Antibody Fv variants against an Actinomycetes helix-turn-helix protein

The target is a helix-turn-helix domain-containing protein from Actinomycetes.

Target sequence: MDYLTTNEVAERYRTSPGTVRYWRHIGYGPKSVKAGRRVLYPAAEITKFDEQLAGQQTKGGGGRAA

Starting Fv, numbered sequentially along each chain: VH: QVQLVQSGAEVKKPGSSVKVSCKASGGTFSDDIIHWVRQAPGQGLEWMGGIIPIRGVTDYNQRFKGRVTITADESTSTAYMELSSLRSEDTAVYYCARPAYSFEDDTILAYWGQGTLVTVSS VL: DIVMTQTPLSLSVTPGQPASISCRSSQSLLDSDGRTSLHWYLQKPGQSPQLLIYFLSNRASGVPDRFSGSGSGTDFTLKISRVEAEDVGVYYCMQTRQAPFTFGQGTKLEIK

All structures and binding outcomes here are computer predictions rather than measurements.

Trial 1, VH I54L + VL D31V, is predicted to be damaging relative to the starting design. VH I54 rests against target Q56, while VL D31 forms a salt bridge with target R21 and a hydrogen bond to the G18 backbone. Valine can make neither polar interaction, a plausible cause, though the leucine may also contribute. The variant cannot be placed reliably on the target, so its contacts are unknown.

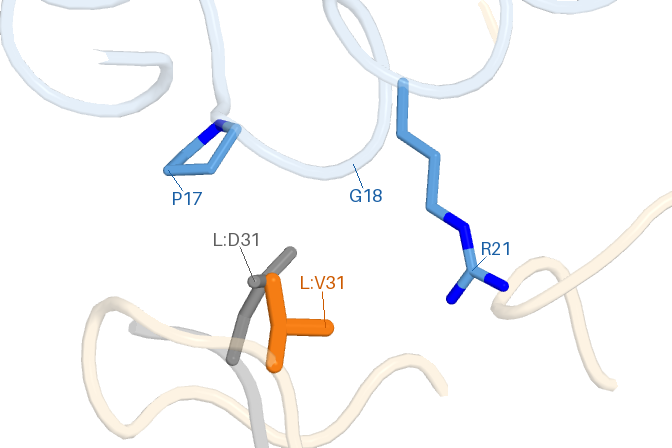
VL D31V near target P17, G18 and R21, with the old side chain in gray, the new one in orange and target residues in blue. These views use one predicted model apiece and draw its polar contacts as dashes; the discussion ignores those that don't recur across predictions.

In trial 2, VH S102Y + VL F101L is expected to hurt. VH S102 has no stable target contact, whereas VL F101 lies against target Y22. No dependable pose emerges, but leucine may fit that ring less well, or the added tyrosine may crowd CDR-H3.

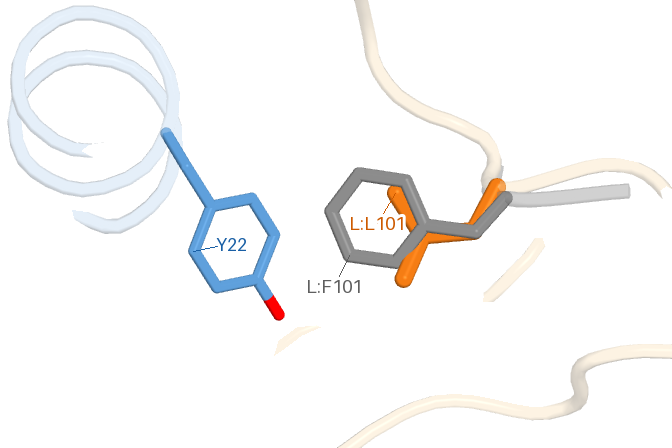
VL F101L beside target Y22.

Trial 3 combines VH A100I + VL F101W and is predicted to be damaging. Both side chains grow, one at a position without a steady target contact and the other against target Y22. Crowding is possible at either, although the model is too uncertain to show it.

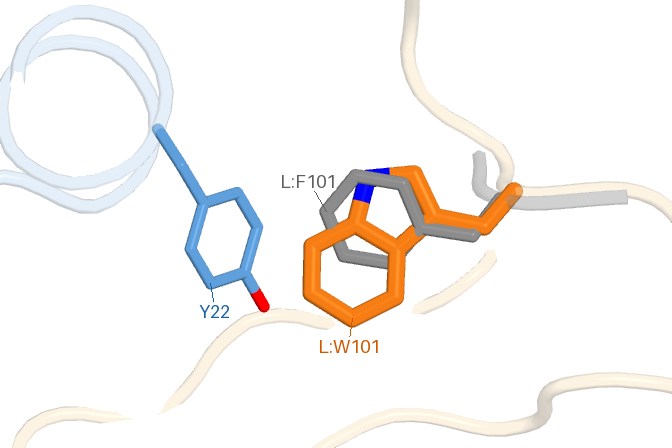
VL F101W beside target Y22, with the variant overlaid on the earlier design's pose.

VL R35V + VL A99K, trial 4, is expected to hurt. VL R35 only grazes target T15, S16 and P17, while VL A99 sits against target Y22 and H25. A long, charged lysine may not fit where a methyl group meets those rings, but the docking is unresolved and the valine could share the blame.

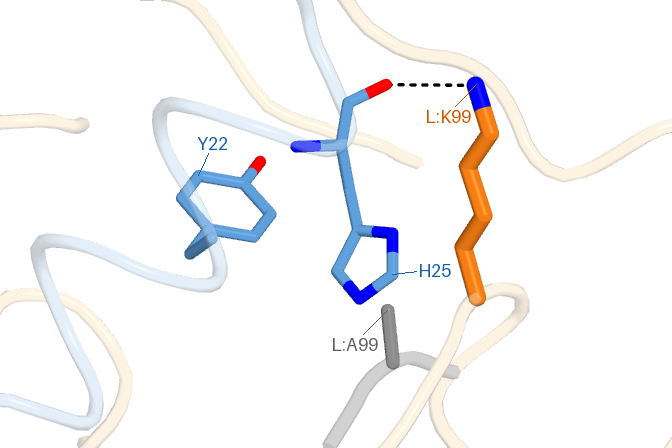
VL A99K next to target Y22 and H25.

Trial 5 makes the single mutation VH D105N, which is predicted to be damaging. The aspartate hydrogen-bonds to target S16 and T19, and with asparagine the Fv has no convincing placement. Since the two residues are nearly the same size, these target hydroxyls probably prefer a charged carboxylate, with two accepting oxygens, to a neutral amide.

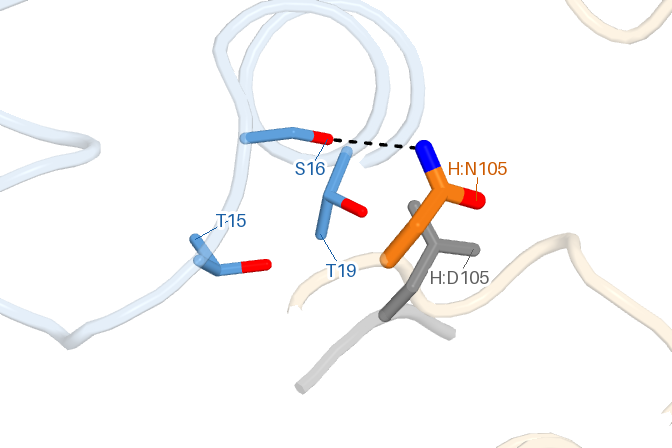
VH D105N with target T15, S16 and T19.

For trial 6, VH D32E + VL F101L is expected to hurt. Glutamate keeps the charge that VH D32 uses to pair with target R64 but lengthens its reach, and leucine removes the ring against target Y22. The new contacts are uncertain. Both variants carrying VL F101L fare worse, which casts suspicion on it without isolating it.

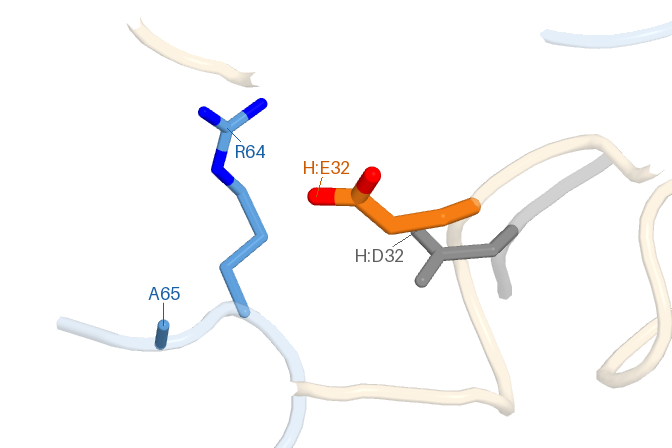
VH D32E near target R64 and A65.

Trial 7, VH Y101Q + VL S37Y, is predicted to be advantageous, and both mutations enter the running best. The glutamine gives up the packing of VH Y101 on target R64. Where VL S37 had no lasting contact, tyrosine reaches target S16 and G18 and hydrogen-bonds to the G18 backbone. Glycine leaves its backbone accessible, so this may be the source of the gain, though the two mutations are not separated.

Nearby, VH E104 gains packing on target T15 and VH D105 on target S16. Hydrogen bonds from VL D31 to target G18 and from VL S32 to target N7 disappear.

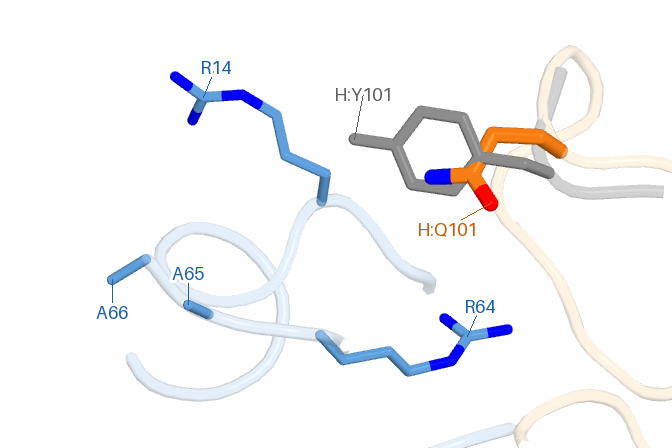
VH Y101Q with target R14, R64, A65 and A66.

Trial 8 introduces VL R35H + VL Y37E, which is expected to hurt badly. In the running best both residues touch target S16, and VL Y37 also holds target G18. Glutamate lacks the ring and cannot donate a hydrogen bond as tyrosine does. That fits an important role for VL Y37, but there is no trustworthy pose and the histidine may matter too.

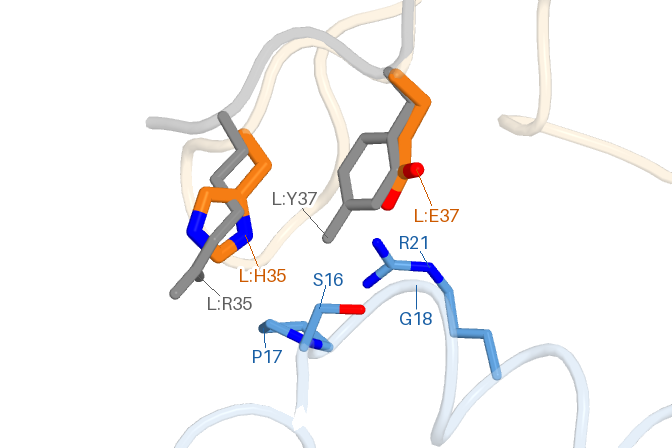
VL R35H + VL Y37E near target S16, P17, G18 and R21, superimposed on the earlier design's pose.

In trial 9, VL D31G + VL A99G is predicted to be severely damaging. It removes the carboxylate paired with target R21 and the methyl group against target Y22, leaving no well-defined complex. The glycines may also loosen their loops.

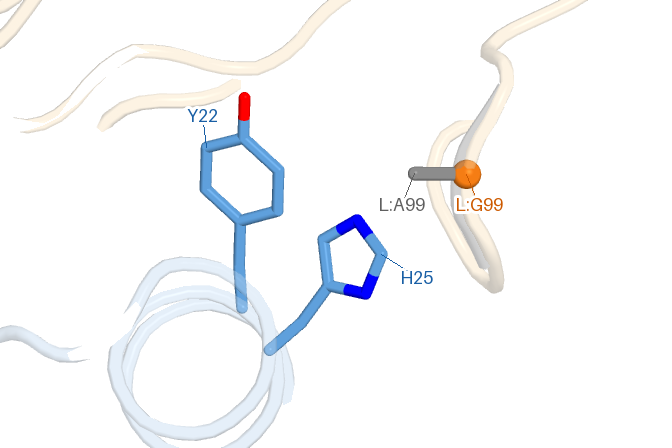
VL A99G by target Y22 and H25, overlaid on the earlier design's pose.

VH R55D + VH D106N, trial 10, is expected to hurt. VH R55 lies against target Y28. VH D106 bonds to target T19 through its backbone, hydrogen-bonds to target W23 and forms a salt bridge with target R64. Asparagine would forfeit that salt bridge, but with the variant's position unclear, the charge reversal at VH 55 is also a candidate.

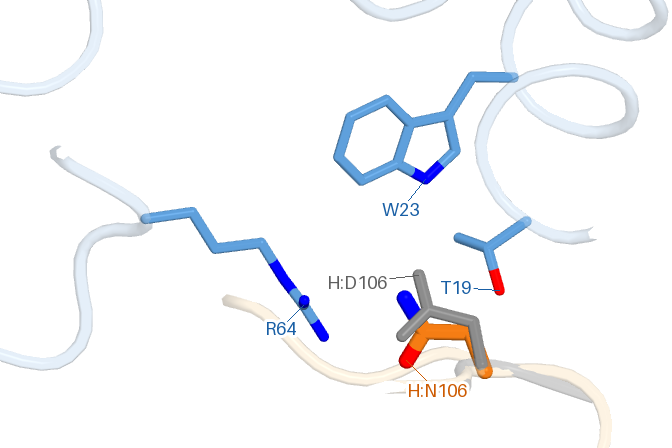
VH D106N with target T19, W23 and R64, placed on the earlier design's pose.

Trial 11 is VL R97S alone, and it is predicted to be advantageous. VL R97 puts a positive charge close to target R21, whereas serine only brushes that residue. With no new bond appearing, relief of charge repulsion is the likely explanation. The mutation joins the running best.

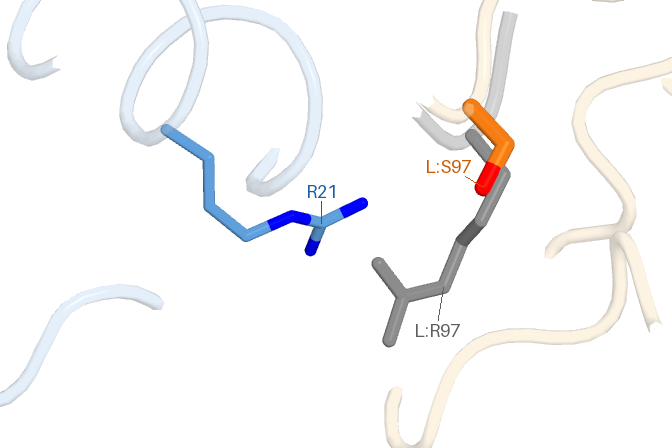
VL R97S beside target R21.

Trial 12, VH I54L + VH D105G, is predicted to be strongly damaging. Leucine reshapes the side chain touching target Q56, and glycine removes the one that hydrogen-bonds to target S16 and T19. The resulting complex is too uncertain to read. Trial 5 points to the lost aspartate, although VH I54L also appears in trial 1 and cannot be cleared.

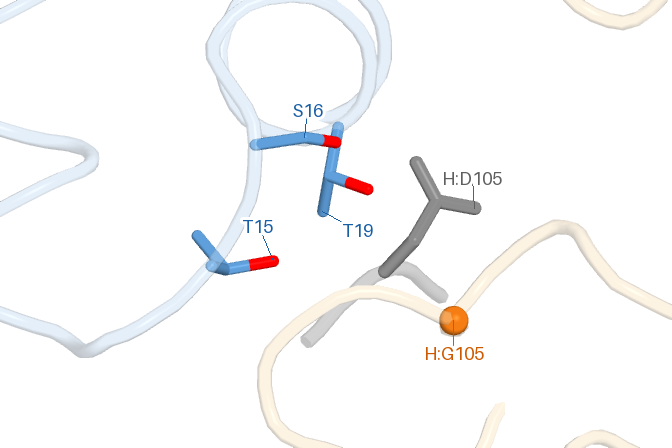
VH D105G with target T15, S16 and T19.

In trial 13, VH D32Y + VH T107L is expected to help greatly, and both are carried forward. VH D32 no longer has a steady target contact in the running best, and tyrosine there packs against target R64, as aromatic rings often do with arginine. VH L107 keeps threonine's contact with target Y22 but offers a larger nonpolar surface. Either or both could account for the improvement.

Elsewhere, VH T28 gains packing on target G62 and VH I54 on target Y28. VH D106 trades its hydrogen bond to target W23 for one to T15, and target H25 loses its contacts with VH D59 and VL A99.

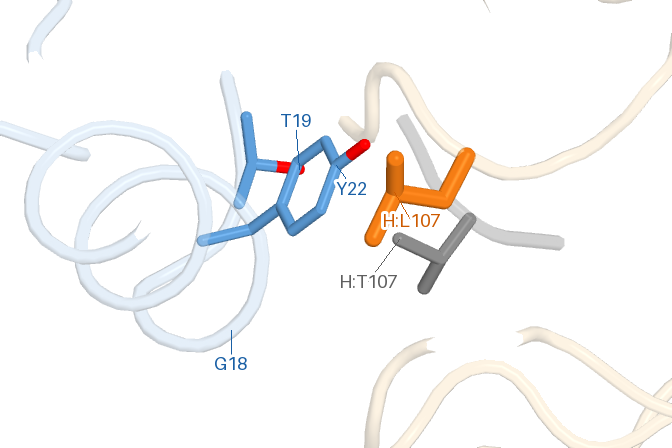
VH T107L near target G18, T19 and Y22.

Trial 14 pairs VH R55Y + VL D31R and is expected to hurt severely. VH R55 now rests on target Q52, and VL D31 still pairs with target R21. No reliable pose is found, but arginine at VL 31 would turn that attraction into repulsion.

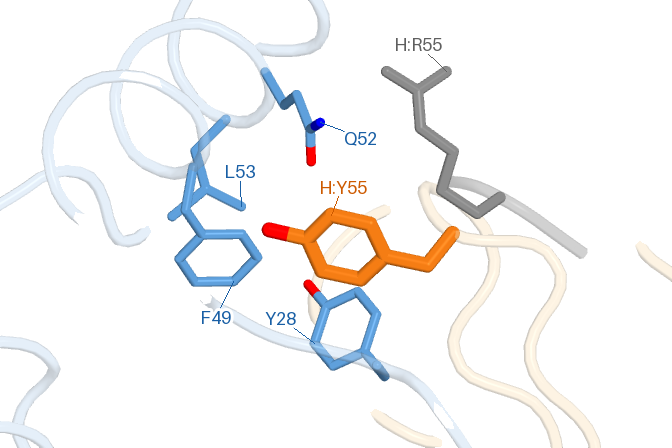
VH R55Y near target Y28, F49, Q52 and L53, overlaid on the earlier design's pose.

VH R55Y by itself, trial 15, is predicted to be tolerated, with essentially no change, and the running best stays as it is. Tyrosine only skims target Q52 and Q56, so the arginine's packing on Q52 seems dispensable. This implicates VL D31R in the large loss of trial 14.

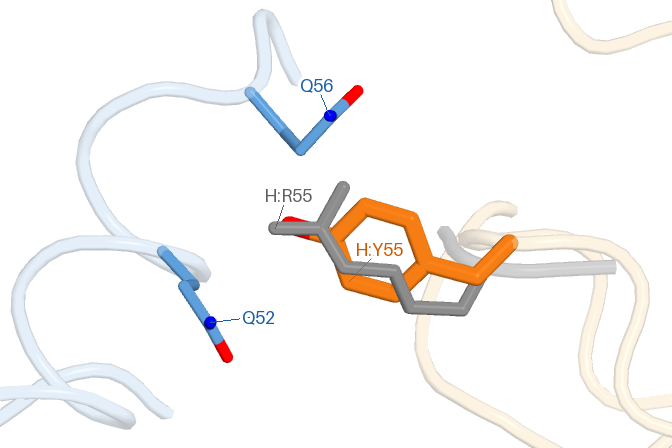
VH R55Y beside target Q52 and Q56.

The overall best is the design from trial 13, predicted to be far better than the start. It carries VH D32Y + VH Y101Q + VH T107L + VL S37Y + VL R97S.

Final Fv: VH: QVQLVQSGAEVKKPGSSVKVSCKASGGTFSDYIIHWVRQAPGQGLEWMGGIIPIRGVTDYNQRFKGRVTITADESTSTAYMELSSLRSEDTAVYYCARPAQSFEDDLILAYWGQGTLVTVSS VL: DIVMTQTPLSLSVTPGQPASISCRSSQSLLDSDGRTYLHWYLQKPGQSPQLLIYFLSNRASGVPDRFSGSGSGTDFTLKISRVEAEDVGVYYCMQTSQAPFTFGQGTKLEIK

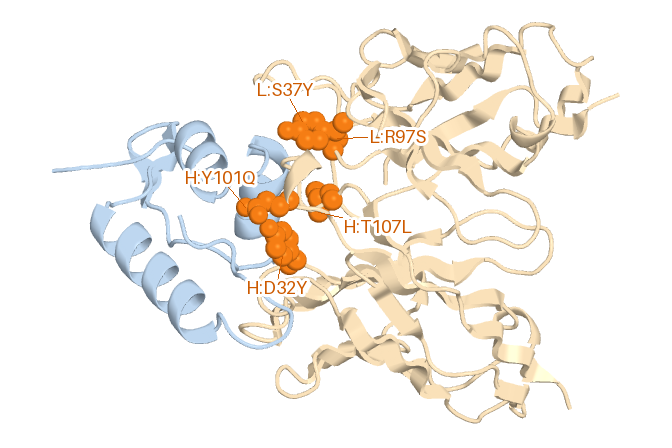
The final complex, with the target in pale blue, the binder in pale orange and side chains that differ from the start as orange spheres.

Against this target, the predictions favor an acidic CDR-H3. VH E104 pairs with target R14, VH D105 hydrogen-bonds to target S16 and T19, and VH D106 engages target T15, T19 and R64. The evidence is cleanest for VH D105, where even asparagine falls short. Near target R21, they favor an acid at VL 31 and a small neutral residue at VL 97.

They also favor tyrosine at VL 37 against target S16 and G18, tyrosine at VH 32 against target R64, and nonpolar packing around target Y22 from VH L107, VL A99 and VL F101, although these preferences come from paired mutations. VH I52, I54 and V57 cover the target's I26 and Y28 patch, while VH 55 accepts arginine or tyrosine. The changes to avoid, by these predictions, are adding positive charge near target R21, removing the contacting aspartates at VH 105, VH 106 or VL 31 and, more tentatively, resizing VL A99 or VL F101.